Tuning a nanobody against a VOC family protein

The target was a VOC family protein from Alphaproteobacteria, possibly a single domain of it: MTPALVPELSVTDWRATQSVLHTLGFTTKYERPDEGFAYLTREGADLMIDQIGTGRDFDSNLTPPLGRGLNLQIRVTDAQSLYAAAQSANLPIPLPLEDKWYRTPAGQEGNRQFIAALPDGYLLRFYQDLGTKP

The starting binder was a 119-residue nanobody: QVQLVESGGGLVQAGGTLKLSCAASGSFSAIFGMAWYRQAPGKQRELVASITYSDIIKYADSVKGRFTISKDNAENTLYLRMNSLKPEDTAVYYCKAIVLAGLLFSDYWGQGTQVTVSS

Backbone model:
Amino acid sequence: MTPALVPELSVTDWRATQSVLHTLGFTTKYERPDEGFAYLTREGADLMIDQIGTGRDFDSNLTPPLGRGLNLQIRVTDAQSLYAAAQSANLPIPLPLEDKWYRTPAGQEGNRQFIAALPDGYLLRFYQDLGTKP
Amino acid sequence: QVQLVESGGGLVQAGGTLKLSCAASGSFSAIFGMAWYRQAPGKQRELVASITYSDIIKYADSVKGRFTISKDNAENTLYLRMNSLKPEDTAVYYCKAIVLAGLLFSDYWGQGTQVTVSS
Repeated sequence: MTPALVPELSVTDWRATQSVLHTLGFTTKYERPDEGFAYLTREGADLMIDQIGTGRDFDSNLTPPLGRGLNLQIRVTDAQSLYAAAQSANLPIPLPLEDKWYRTPAGQEGNRQFIAALPDGYLLRFYQDLGTKP
Repeated sequence: QVQLVESGGGLVQAGGTLKLSCAASGSFSAIFGMAWYRQAPGKQRELVASITYSDIIKYADSVKGRFTISKDNAENTLYLRMNSLKPEDTAVYYCKAIVLAGLLFSDYWGQGTQVTVSS
């Protein structure tokens, strides 16, 4: 089932970005190599990437870091294991792994989360739902 | 704060080789990427080569095959090996770092090092 929202990221090197996303547990659902395009999925989160300069109107002035002002929040079942993978791949990690708890009317809700940067600077916020506590 | 210090510039004859270095120091949580730019007299500053944290490398068309960018993560040092130098490569070469602190990207520039290629 295709998600209702699928971000498409313009990237400077689609094979390099695809490789990083594979390291982060994404799999390529399909690709169009002649266009520098890949569609990737992980636990129901889908992303598209495409190579800058393959007929898109951004070709003259896109300079990394890309995606300023945006971060993509991606639910995962095991944030700690993914964090270790991001560290092993030497990705920039502007927000190290943390447990963040929020007050709610029924108690507290928690996320185990971190933020890593893709090669062009797009920020991915991975989080694991920790559930609730009193 | 990040400081970038370039070295390795100088005068060289056409066809020669130089190796530029850029040492990064200071307080930062992550370096997203580093790059070499150059500016010839009367011209705008232009990208020469860049390298990201994940070792994604890009070269300007004018230097492909002649220049090699590399880095030493243990020493926070960026290099540019310049082979087969041409008079057209004469410029001040600047090191740039893009640093990620929290969710903010910040640019830092070095002072520049002069490269002069005589005919």

Residues are numbered sequentially along each chain, without an antibody numbering scheme. The target's site was largely nonpolar, with loops carrying Pro64, Pro65, Pro92, Pro94 and Pro119 beside strand residues Ile115, Gly121 and Leu123. All structures and outcomes here were computed, not measured. Each round mutated the best design so far, called the template.

The first round paired Y53R in CDR2 with F105N in CDR3, and predicted association was disfavored relative to the template. Tyr53 had rested on the target's Leu91 and Pro92, and Phe105 on its Pro65, Gly121 and Leu123. The variant could not be placed reliably, perhaps because polar replacements suited these greasy patches poorly.

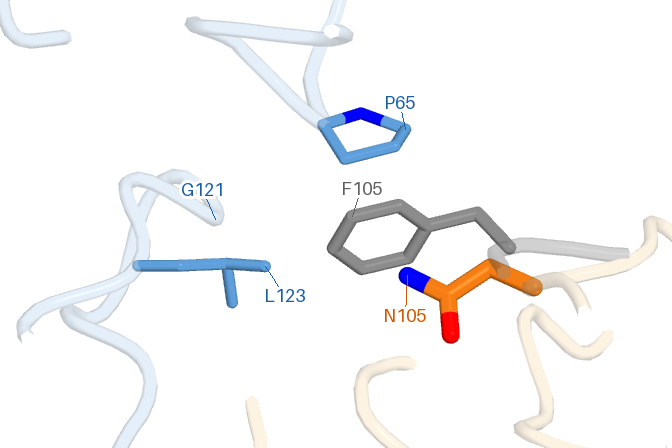
F105N overlaid on the earlier pose near Pro65, Gly121 and Leu123, with the old side chain gray, the new one orange and target residues blue. Throughout, dashed lines are the polar contacts of just the one model drawn; the discussion ignores those that don't recur across predictions.

Upon F32L in CDR1, the complex was predicted to form less readily. Phe32 had bridged the target's Pro64 and Pro65 and its stretch from Pro119 to Gly121. Leucine left the pose uncertain, suggesting that spanning both took a broad ring.

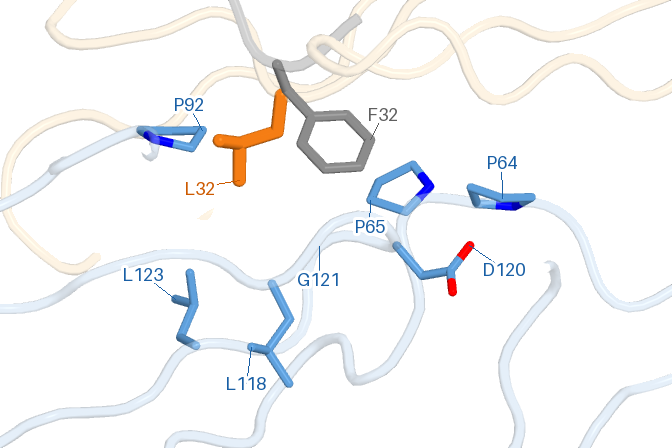
F32L among target residues including Pro64, Pro65, Asp120 and Gly121.

With F105L in place, the modelled binder engaged the target worse than the template did. No dependable pose emerged. Aromatic rings stack well on proline and lie flat against glycine, so a branched leucine may have been a poor substitute over the target's Pro65 and Gly121.

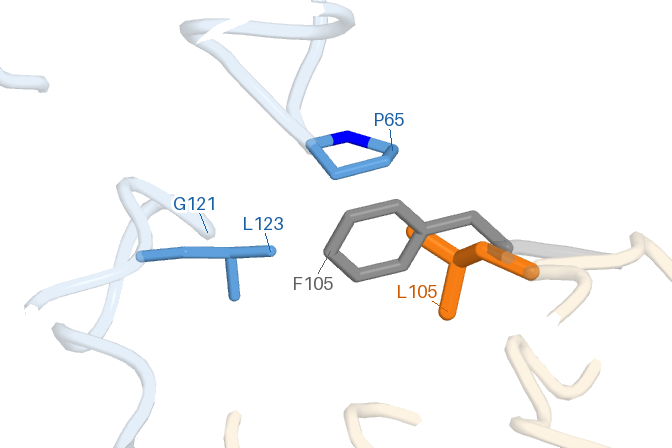
F105L superimposed on the earlier pose, with the target's Pro65, Gly121 and Leu123.

Judged against the template, F105Y conferred improved predicted binding. Tyrosine kept the packing on the target's Pro65 and Gly121, traded Leu123 for Arg68, and hydrogen bonded to the Gly121 backbone. Keeping the ring while adding a hydroxyl plausibly explained the gain. In CDR2, Ser54 also gained a hydrogen bond to the target's Pro119 backbone, and Ile56 reached its Thr12 and Asp120. This became the template.

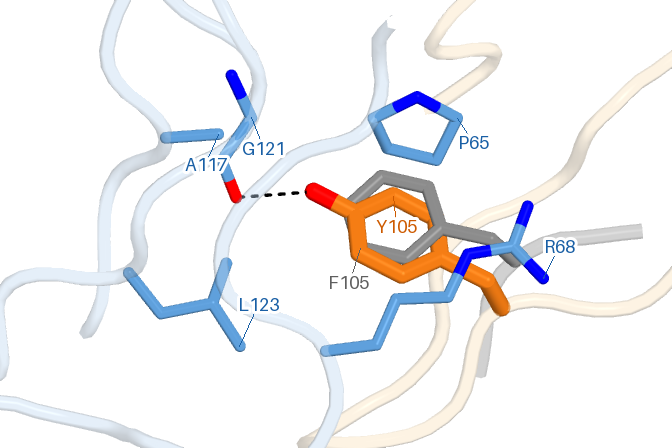
F105Y beside the target's Pro65, Arg68, Gly121 and Leu123.

For the binder carrying F32Q and the CDR2 mutation I56M, predicted association was strongly disfavored. Phe32 and Ile56 had both leaned on the target's Pro119 and Asp120. A polar amide and a flexible methionine may have supported that loop poorly, but the pose was too uncertain to tell.

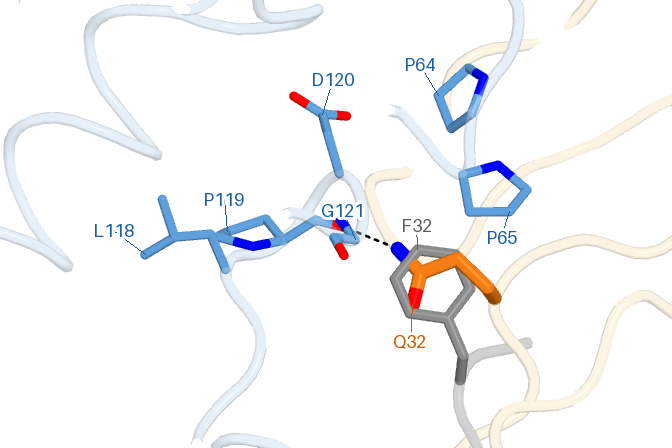
F32Q with the target's Pro64, Pro65, Pro119, Asp120 and Gly121.

Upon I56W and the CDR3 mutation I98M, the modelled complex formed less readily. Ile56 had touched the target's Thr12, Pro119 and Asp120, and Ile98 its Pro65. Both replacements were still hydrophobic, so shape may have been the trouble, though there was no trustworthy pose to inspect.

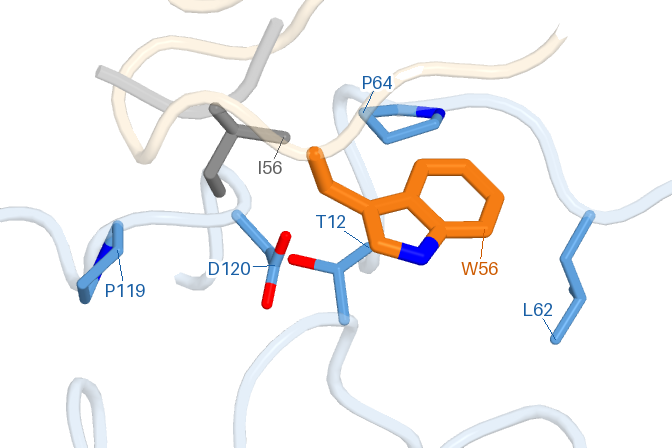
I56W near the target's Thr12, Pro64, Pro119 and Asp120.

With A30N in CDR1 and L100V in CDR3, the target was predicted to be engaged better than by the template. Ala30 had only grazed the target's Pro92, whereas Asn30 hydrogen bonded to its Ile93 backbone. The shorter Val100 stayed on the target's Pro94 but lost Leu123. Either the new bond or the trimmer side chain could have helped, and both mutations were carried forward.

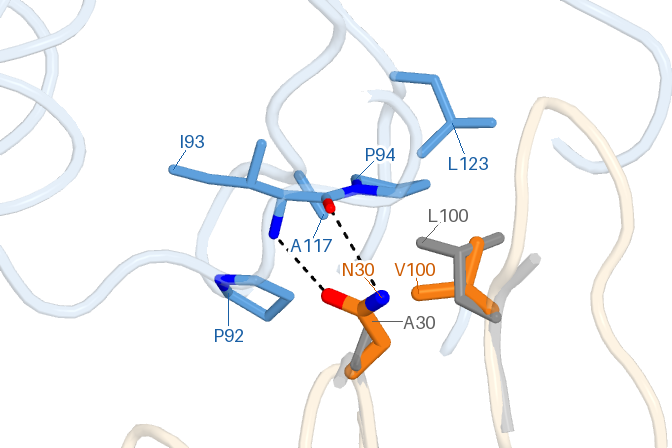
L100V and A30N around the target's Pro92, Ile93, Pro94 and Leu123.

Together, I98R and A101K in CDR3 conferred greatly diminished predicted binding. Ile98 had packed against the target's Pro65, while Ala101 had just brushed its Pro94. Two long, positive side chains probably sat badly by these nonpolar rings, and the variant found no convincing placement.

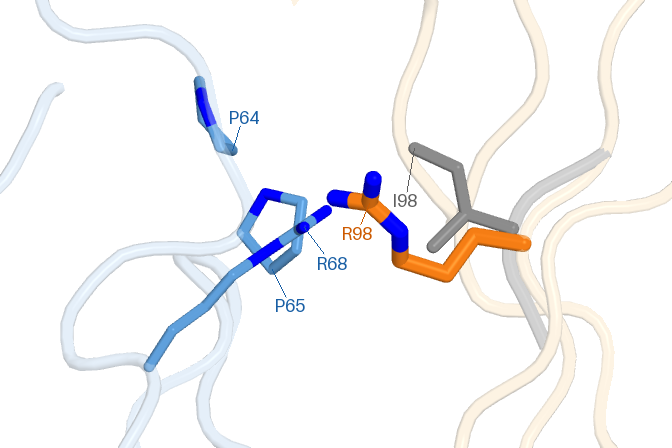
I98R laid onto the earlier pose, near the target's Pro64, Pro65 and Arg68.

For the binder carrying S50T in CDR2 and I98M, modelled association was disfavored. Ser50's faint touch on the target's Thr63 disappeared, and Met98 lay on the target's Pro64 instead of Pro65. Ile56 and Val100 picked up contacts, but Phe32 lost the target's Pro64 and Pro119, and Tyr53 lost a hydrogen bond to its Leu118 backbone. Those losses may have outweighed the gains.

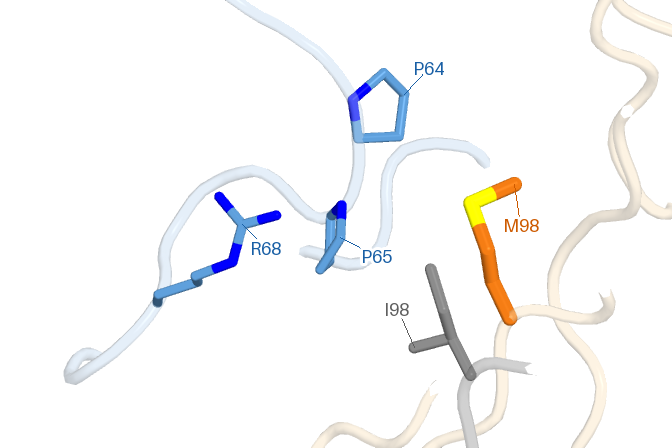
I98M beside the target's Pro64, Pro65 and Arg68.

Upon K58R in CDR2, the complex was predicted to form about as readily as before. Lys58 had hydrogen bonded to the target's Thr63 and to its backbone at Asn61 and Leu62, while arginine merely skimmed Asn61 and Thr63. The contacts did not explain why losing those bonds cost so little. The template kept its lysine.

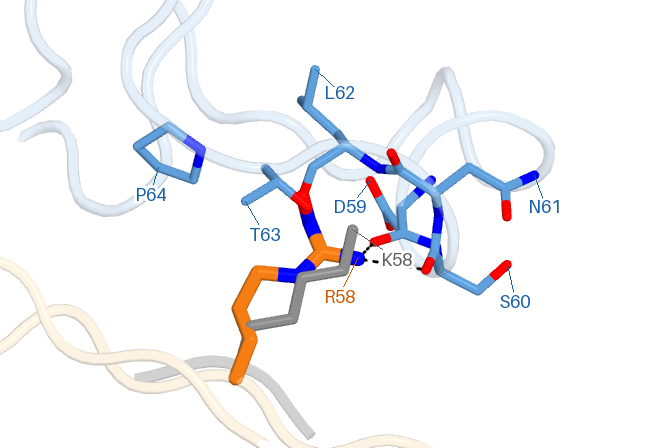
K58R along the target's Asn61, Leu62 and Thr63.

With F32P and the CDR3 mutation L103F, predicted engagement was far worse than the template's. Proline removed the aromatic bridge between the target's Pro65 and Gly121 and may have distorted CDR1. Phenylalanine added bulk where Leu103 had met the target's Asn71 and Ile115. With the pose unresolved, neither could be singled out.

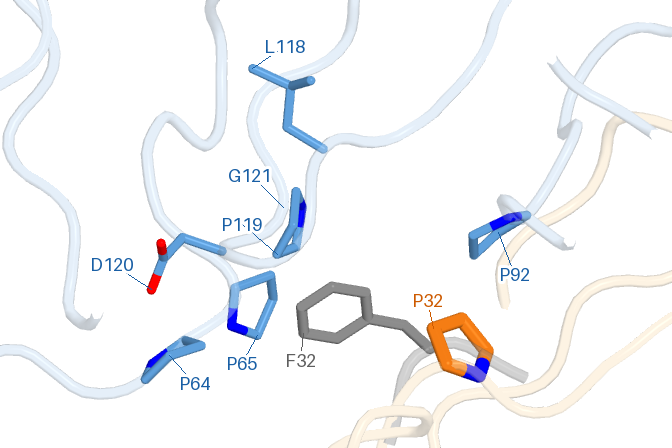
F32P overlaid on the earlier pose, with the target's Pro64, Pro65, Pro119 and Gly121.

Against the template, L103A with Y105D sharply diminished predicted binding. Alanine shortened the side chain facing the target's Asn71 and Ile115. Aspartate put a charge where Tyr105 had covered the target's Pro65, Arg68, Gly121 and Leu123. No reliable pose resulted, consistent with the other losses of that ring.

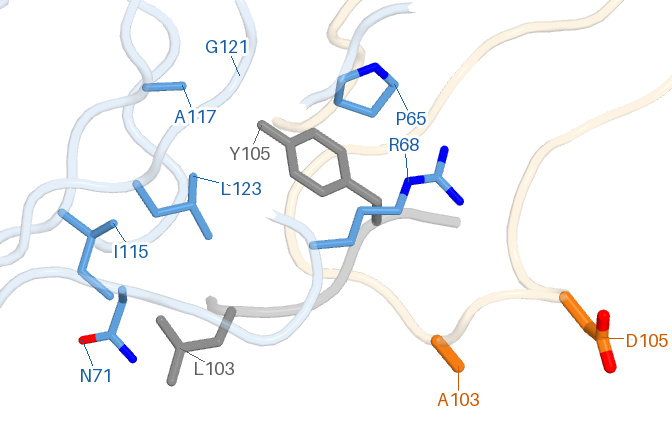
Y105D and L103A superimposed on the earlier pose, near the target's Pro65, Arg68, Asn71, Ile115 and Gly121.

For the binder carrying S54T, predicted association was less favorable than the template's. Threonine still touched the target's Pro119 but lost serine's hydrogen bond to that residue's backbone. Its extra methyl group may have turned the hydroxyl away.

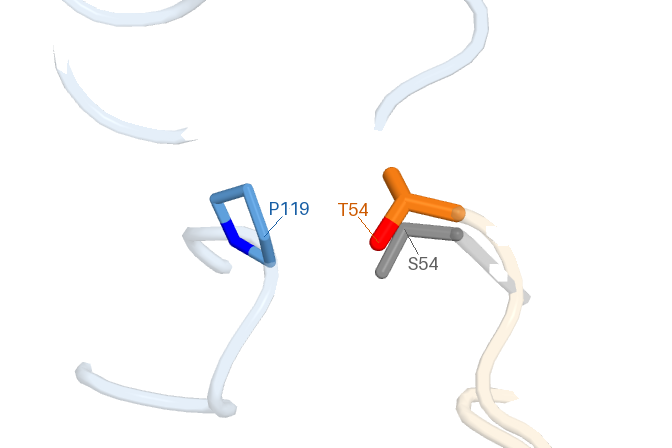
S54T next to the target's Pro119.

Upon F32Y and Y105T, the modelled complex formed much less readily and had no clear geometry. Both original rings had lain on the target's Pro65 and Gly121. Threonine was probably too small to cover that surface, and the pairing left open whether position 32 could accept a hydroxyl.

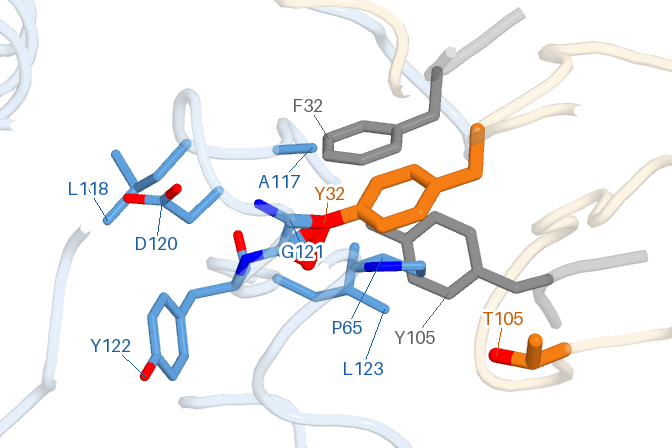
F32Y and Y105T around the target's Pro65, Asp120, Gly121 and Leu123.

With N30V and L103S in place, predicted engagement was better than the template's. Val30 gave up the hydrogen bond to the target's Ile93 and packed on its Pro92. Ser103 kept the target's Asn71 but released Ile115. Elsewhere, Val100 reached the target's Leu123, the backbone of Tyr105 hydrogen bonded to its Arg68, and Tyr53 lost its Leu91. The smaller serine may have let CDR3 settle, though valine's packing could equally have helped. Both entered the template.

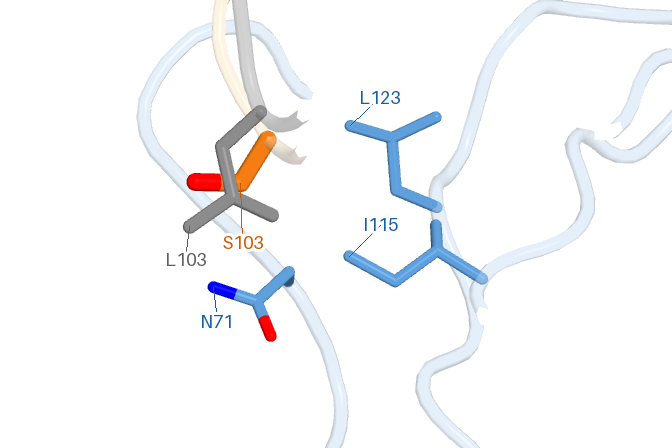
L103S with the target's Asn71, Ile115 and Leu123.

On its own, I98R conferred much weaker predicted binding than the template's, and the pose became unreliable. Arginine therefore needed no help from A101K to do harm. It replaced compact packing on the target's Pro65 with a long, charged side chain, which the target's nearby Arg68 may also have repelled.

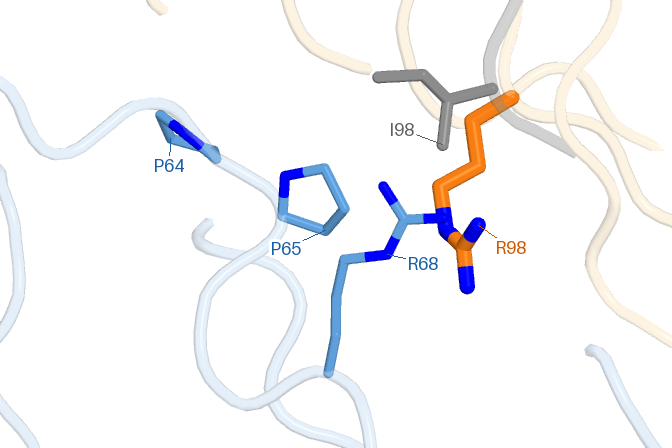
I98R placed on the earlier pose, beside the target's Pro64, Pro65 and Arg68.

For the binder carrying V100M and G102Y in CDR3, predicted association was disfavored. Met100 kept the target's Pro94 but exchanged Leu123 for Pro92. Tyr102 preserved glycine's backbone hydrogen bond with the target's Pro94 and added packing on Leu95, while Ser103 lost the target's Asn71. The added bulk may have nudged CDR3 out of position.

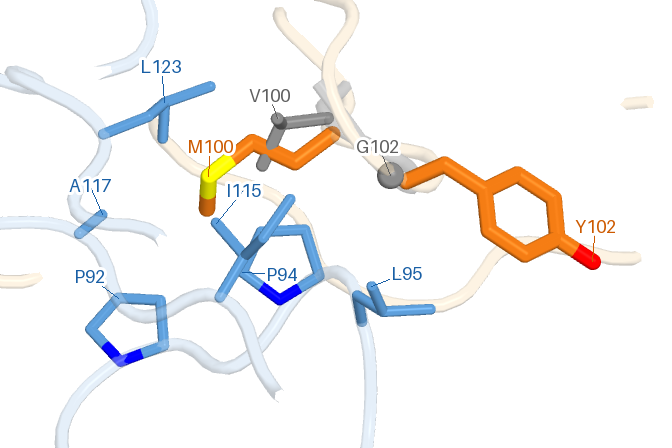
G102Y and V100M near the target's Pro92, Pro94, Leu95 and Leu123.

The best design overall carried A30V, L100V, L103S and F105Y. It was predicted to bind far better than the starting nanobody, with moderate confidence in the modelled interface: QVQLVESGGGLVQAGGTLKLSCAASGSFSVIFGMAWYRQAPGKQRELVASITYSDIIKYADSVKGRFTISKDNAENTLYLRMNSLKPEDTAVYYCKAIVVAGSLYSDYWGQGTQVTVSS

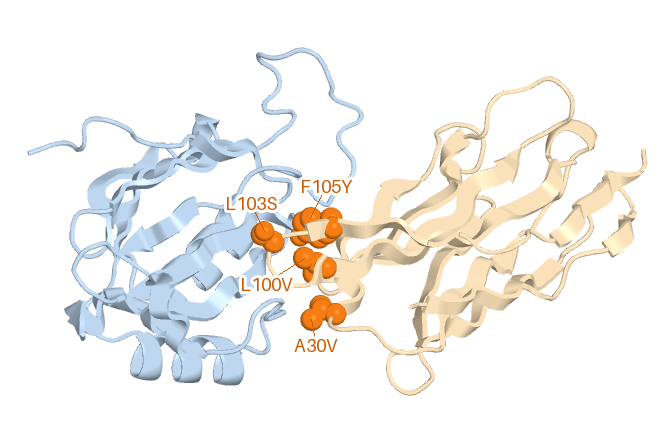
The whole final complex, with the target pale blue, the binder pale orange and side chains that differ from the start as orange spheres.

For this target, the predictions favor two aromatic rings over its Pro65 and Gly121: phenylalanine at binder position 32, and tyrosine at 105, where it also hydrogen bonds to the Gly121 backbone. Around them, they favor compact hydrophobic residues, with Val30 on the target's Pro92, Ile56 on Pro119, Ile98 on Pro65 and Val100 on Pro94. Small residues at binder positions 102 and 103 also fit, although these preferences, like those at 30, 56 and 100, rest on paired mutations.

Much of the modelled polar recognition uses the target's backbone. The binder's Tyr53 bonds to Ala117 and Leu118, its Ser54 to Pro119, and its Gly102 to Pro94. At the edges, the binder's Asp107 forms a salt bridge with the target's Arg68, though it was never varied, and position 58 accepts lysine or arginine. The predictions argue against losing either central ring, putting arginine at 98 or threonine at 54, and, more tentatively, adding bulk to the tip of CDR3.